Side-chain swaps in a minibinder against a plasmid stabilization protein

The target was a plasmid stabilization protein from Alphaproteobacteria.

Target sequence: MRTVVWRPQASSDFFQHIAYIAAENPHAAQRLASKLLLATKSLAVFPGKGRPGALPATRELTTTPPFIIVYEILPEEIGILRIWHAAQSRQEDA

Starting binder sequence: DARRRYLKRELKKVKKTIKIYFAAAVFIVTGEEVDVDDDDEDDEEEEEEIEEFKEGLSEDNASAKSAYNKLKAKREALRAALQ

All structures and binding effects described here were computed, not measured.

Round 1. The binder's first helix received tyrosine in place of Lys16 and leucine in place of Tyr21. Lys16 had touched target Pro26 and His27 and hydrogen-bonded to Gln30. Tyr21 had lain against target Phe15, Ile18 and Ala19, with hydrogen bonds to the backbone there. Computed binding went up, and both swaps were kept. Tyr16 rested against all the lysine's partners, Leu21 retained Phe15 and Ile18, and binder Asp38 gained a hydrogen bond to target His27. Broader packing by the new ring may have outweighed the lost hydrogen bonds, although neither swap was isolated.

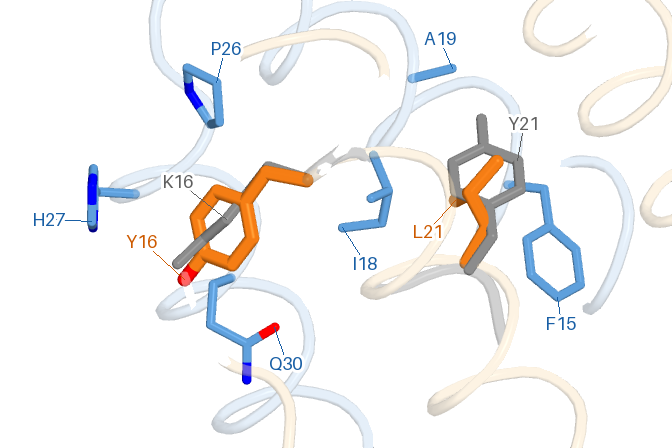
Tyrosine in place of Lys16 and leucine in place of Tyr21, with old side chains gray, new ones orange and target residues, including Phe15, Pro26 and Gln30, blue. Throughout, dashed lines are the polar contacts of just the one model drawn; the discussion ignores those that don't recur across predictions.

Round 2. Tyrosine in place of Leu21, which touched target Phe15 and Ile18, was paired with valine in place of Glu32, a loop residue with no lasting target contact. Computed binding went down, and the pair was dropped. Tyr21 recovered its backbone hydrogen bonds and its contact with target Ala19, while Val32 found no steady partner. These contacts did not explain the loss.

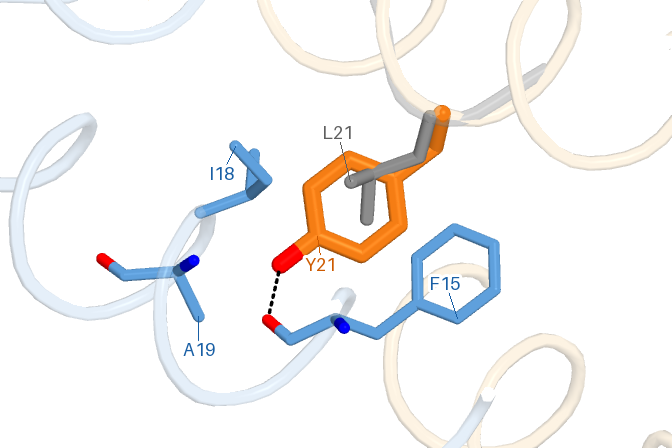
Tyrosine in place of Leu21, beside target Phe15, Ile18 and Ala19.

Round 3. Tyrosine in place of Leu21 came this time with valine in place of Ile20, whose side chain lay against target Pro26 and Gln30. Computed binding held about level, leaving the round 1 design in place. Tyr21 again bonded to the target backbone, but the shorter Val20 reached only Gln30, and binder Thr17 lost target Ala22. Gains and losses may have cancelled.

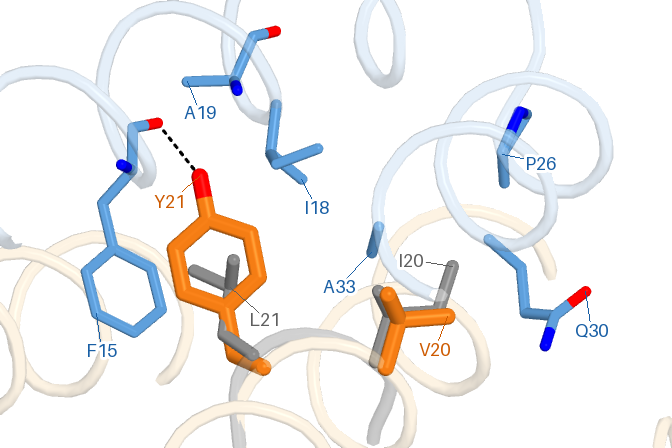
Tyrosine in place of Leu21 and valine in place of Ile20, near target Phe15, Ala19, Pro26 and Gln30.

Round 4. The only swap was aspartate in place of Ala24, a first-helix residue resting on target Phe14. Computed binding went down sharply, and the alanine stayed. Asp24 touched target Leu37 as well as Phe14, but neither could compensate its charge. The likely cost was stripping water from a carboxylate to put it among nonpolar side chains.

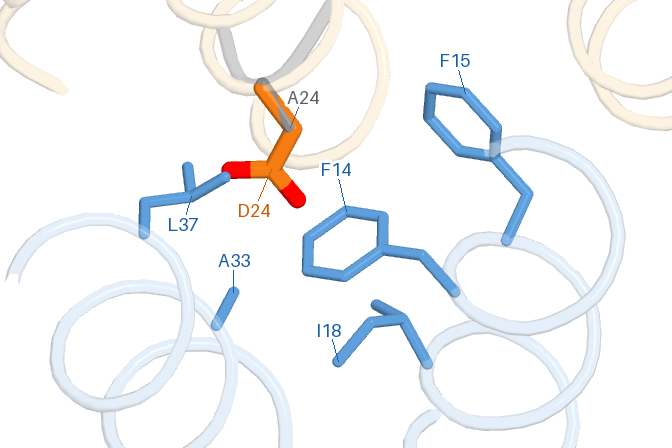
Aspartate in place of Ala24, with target Phe14, Phe15 and Leu37 nearby.

Round 5. Arginine in place of Tyr16 accompanied alanine in place of Phe27. The tyrosine had covered target Pro26, His27 and Gln30, and the phenylalanine target Leu37 and Lys41. Against the best design so far, computed binding went down a long way, and neither swap survived. Arg16 kept the tyrosine's partners and hydrogen-bonded to Gln30, whereas Ala27 reached only Leu37. Binder Ile28 also lost Leu37, and binder Asp38 its bond to target His27. Thinner cover over the hydrophobic Leu37 was a plausible cause, though the swaps were not separated.

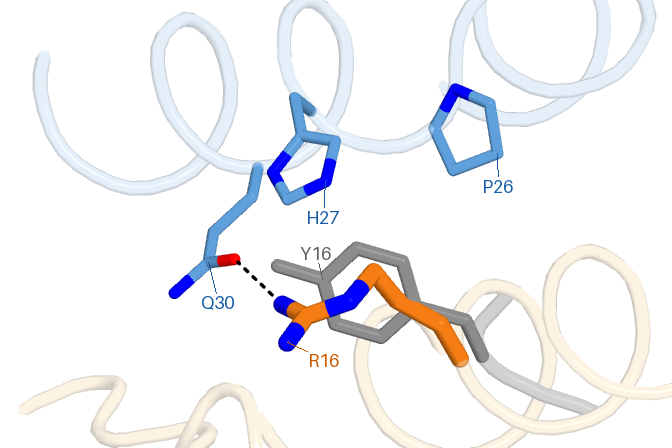
Arginine in place of Tyr16, facing target Pro26, His27 and Gln30.

Round 6. Tyrosine in place of Leu21, the neighbor of target Phe15 and Ile18, was combined with phenylalanine in place of Lys54, a second-helix residue without steady target contact. Computed binding went up, making this the best design so far. Tyr21 extended to target Ala19, now without backbone hydrogen bonds, and binder Ala24 gained target Phe15. Phe54 stayed off the interface. Since the same tyrosine had brought no gain in other pairings, Phe54 may have helped indirectly, perhaps through the binder's fold.

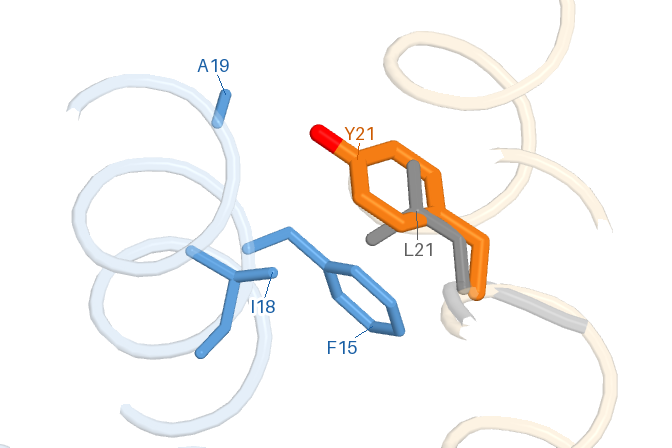
Tyrosine in place of Leu21, shown against target Phe15, Ile18 and Ala19.

Round 7. The third helix took aspartate in place of Ser63 and phenylalanine in place of Ala64. The serine had touched target Ser12 and hydrogen-bonded to its backbone, and the alanine had sat on target Phe15. Computed binding went down steeply, so both were discarded. Asp63 touched target Pro8 instead of Ser12, and Phe64 met target Ser11 and Phe15. Binder Ala24 and Ile28 both lost Phe15, and Ile28 lost Phe14 too. The large ring may have pried the surfaces apart, although the missing serine bond could also have mattered.

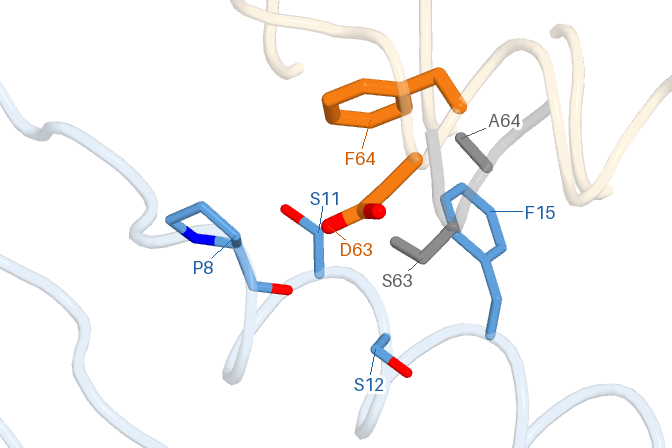
Aspartate in place of Ser63 and phenylalanine in place of Ala64, near target Pro8, Ser11, Ser12 and Phe15.

Round 8. The swaps were arginine in place of Tyr16, which lay on target Pro26, His27 and Gln30, and leucine in place of Tyr21, which lay on target Phe15, Ile18 and Ala19. Computed binding scarcely moved, and both tyrosines remained. Arg16 gave up Gln30 and Leu21 gave up Ala19, but binder Ile20, Ala25 and Val36 picked up target Pro26, Phe15 and Gln30, respectively, perhaps in compensation. This tolerance of arginine pointed to Ala27 as the likelier source of the loss in round 5.

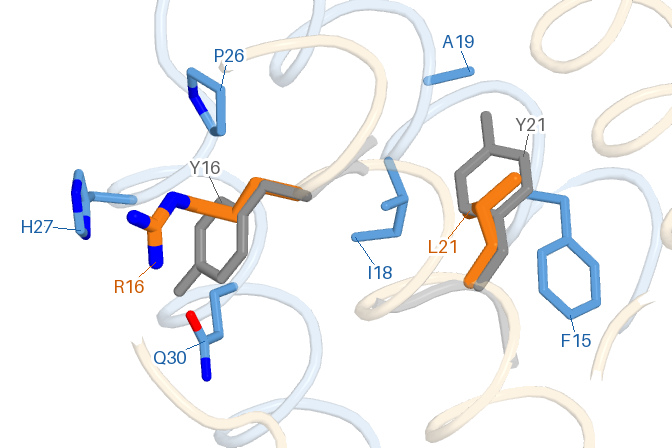
Arginine in place of Tyr16 and leucine in place of Tyr21, with target Phe15, Ile18, Pro26 and His27.

Round 9. Phenylalanine in place of Ala64 and leucine in place of Ala67 enlarged third-helix residues that both touched target Phe15. Computed binding went down by a wide margin, and the alanines were retained. Both new side chains still met Phe15, and Phe64 added target Ser11, yet binder Ser63 no longer packed against target Ser12. As in round 7, there seemed to be little room for bulk here.

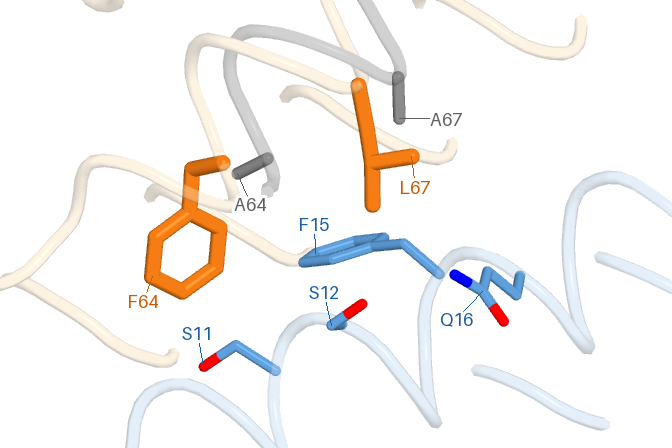
Phenylalanine in place of Ala64 and leucine in place of Ala67, around target Ser11, Ser12 and Phe15.

Round 10. Histidine in place of Tyr16 was tried with valine in place of Ile20. Both old residues touched target Gln30, and the tyrosine also covered target Pro26 and His27. The pair sent computed binding far down and was set aside. Val20 still touched Gln30, and His16 hydrogen-bonded to it but lost the tyrosine's packing. Binder Ile28 also lost target Leu37. With valine tolerated in round 3, the smaller ring at position 16 was the stronger suspect.

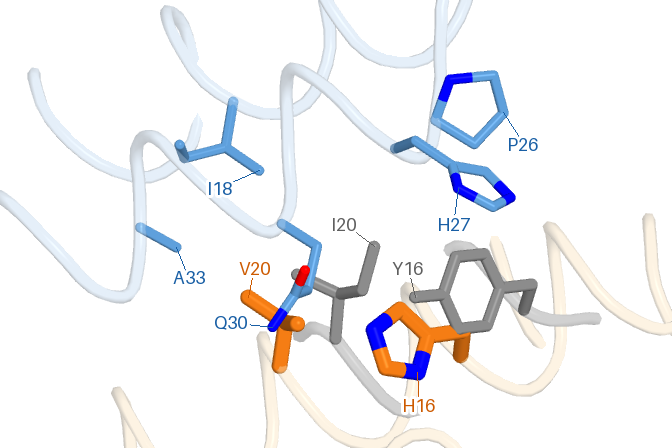
Valine in place of Ile20 and histidine in place of Tyr16, near target Pro26, His27 and Gln30.

Round 11. Alanine in place of Phe27, which spanned target Leu37 and Lys41, was joined by leucine in place of Ala67, which touched target Phe15. Computed binding went down heavily, and the round 6 design stood. Ala27 kept only Leu37, while Leu67 remained on Phe15. Each swap had already figured in a large loss, so a gap at position 27, crowding at position 67, or both could have been responsible.

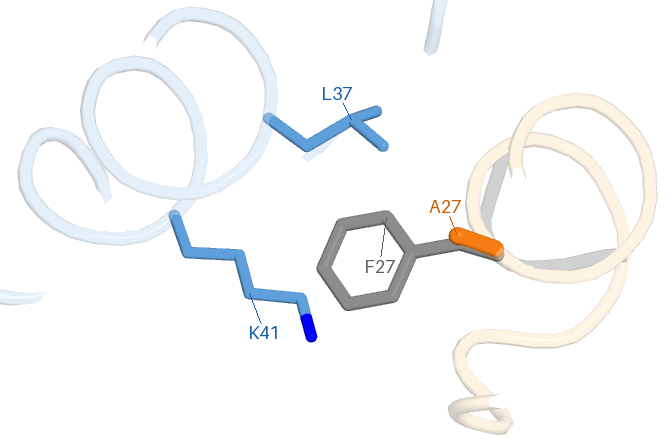
Alanine in place of Phe27, opposite target Leu37 and Lys41.

Round 12. The first helix received valine in place of Ile20, next to target Gln30, and histidine in place of Phe27, next to target Leu37 and Lys41. Computed binding went up, and both swaps were carried forward. Val20 kept Gln30, while the binder's new His27 kept Leu37 but not Lys41. No contact was gained to explain the rise. Still, histidine lost the same partner as alanine had, suggesting that adequate bulk beside Leu37 mattered more than reaching Lys41.

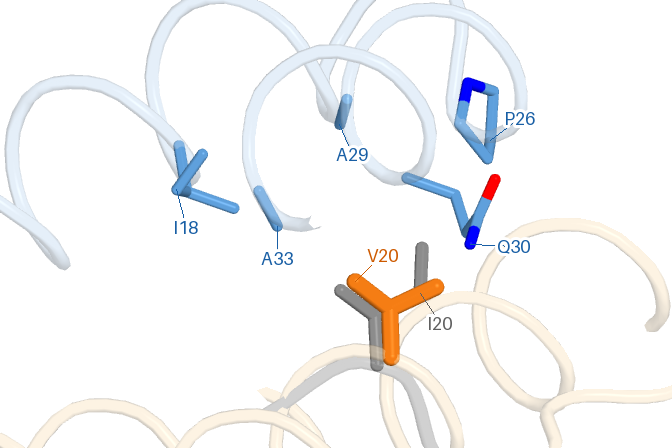
Valine in place of Ile20, with target Pro26, Gln30 and Ala33 nearby.

Round 13. Glutamine in place of Glu33 neutralized a binder loop residue that formed a salt bridge with target Lys41. Computed binding was essentially unchanged, and the glutamate stayed. Gln33 only grazed the lysine. The bridge apparently contributed little, as is common where water competes for both charges.

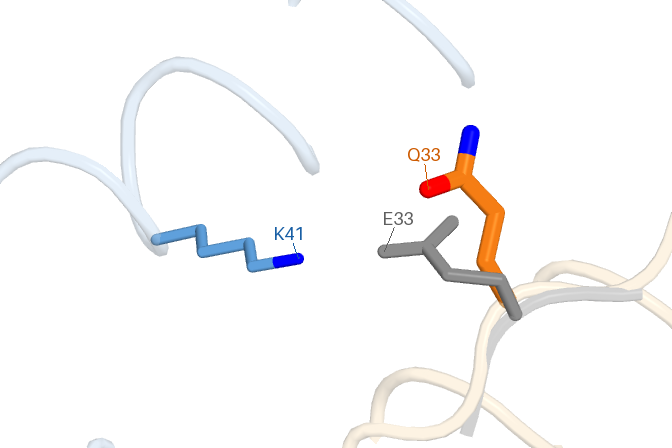
Glutamine in place of Glu33, beside target Lys41.

Round 14. Valine in place of binder His27, which touched target Leu37, came with alanine in place of Ser63, which hydrogen-bonded to the backbone of target Ser12. Computed binding stayed about where it was, and neither swap was adopted. Val27 still met Leu37, and Ala63 nestled against target Ser11 and Ser12 without the hydrogen bond. Unless opposing effects cancelled, neither a ring at position 27 nor a hydroxyl at position 63 was essential.

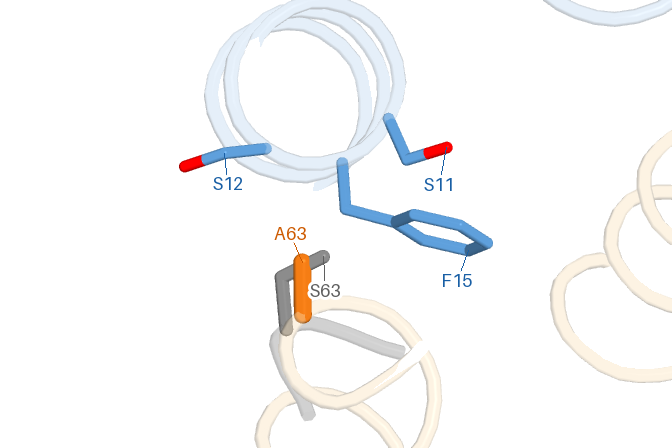
Alanine in place of Ser63, near target Ser11, Ser12 and Phe15.

Round 15. Tryptophan in place of Lys13 and leucine in place of Tyr16 altered first-helix neighbors that both touched target Pro26, the tyrosine also reaching target His27 and Gln30. Computed binding went down drastically, and the variant was abandoned. It could not be placed reliably on the target, so its contacts were unknown. The bulky tryptophan may have clashed, or leucine may have covered the site poorly.

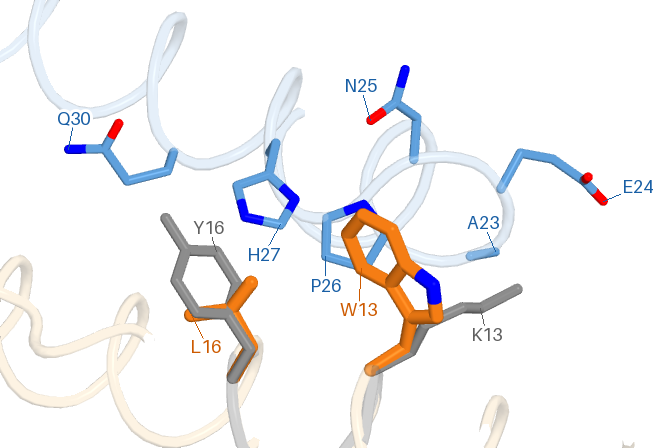
Leucine in place of Tyr16 and tryptophan in place of Lys13, near target Pro26, His27 and Gln30, with the variant overlaid on the earlier design's pose.

Round 16. Alanine in place of Leu71 shortened a third-helix side chain that had no persistent contact with the target. Computed binding went up, and the variant became the best design so far. Ala71 made no steady contact either, so the interface offered no explanation. A change in how the binder's own helices packed was one possibility.

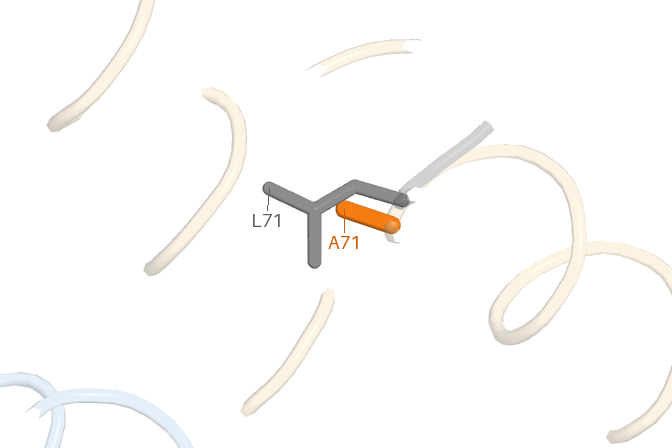
Alanine in place of Leu71, with no target residue close enough to be drawn.

Round 17. Tryptophan in place of Tyr21 enlarged the ring lying against target Phe15, Ile18 and Ala19. Computed binding went down, and the tyrosine was kept. Trp21 reached the same residues and no others. A site that had accepted leucine and tyrosine probably fitted the wider indole less well.

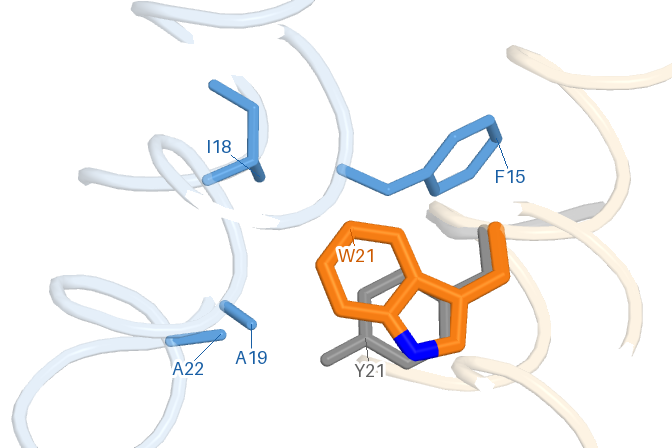
Tryptophan in place of Tyr21, beside target Phe15, Ile18, Ala19 and Ala22.

The best design overall came from round 16. It differed from the start by Tyr16, Val20, His27, Phe54 and Ala71, and its computed binding was far higher, with a confidently predicted interface.

Final binder sequence: DARRRYLKRELKKVKYTIKVYFAAAVHIVTGEEVDVDDDDEDDEEEEEEIEEFFEGLSEDNASAKSAYNKAKAKREALRAALQ

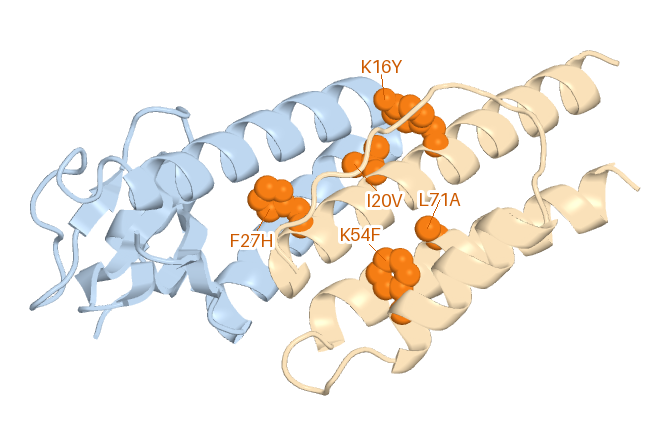
The final complex, with the target pale blue, the binder pale orange and side chains that differ from the start as orange spheres.

The predictions favored a binder whose first helix covered the target's nonpolar patch of Trp6, Phe14, Phe15, Ile18 and Leu37. On that helix, they favored tyrosine or leucine over tryptophan at position 21, and alanine over aspartate at 24, the clearest single-swap penalty. Binder Ile28 spanned much of the patch but was never varied. Position 27 accepted phenylalanine, histidine or valine against target Leu37, whereas alanine appeared only in large predicted losses.

Toward target Pro26, His27 and Gln30, the predictions favored a long side chain at binder position 16, tyrosine or possibly arginine, with valine or isoleucine at 20. Histidine at 16, and leucine there together with tryptophan at 13, were choices to avoid. On the third helix, they favored small residues: serine or alanine at 63 against target Ser12, and alanine at 64 and 67 against target Phe15, though these positions changed only in paired swaps. Close nonpolar fit without crowding or buried charge seemed to matter more than individual hydrogen bonds or the salt bridge to target Lys41.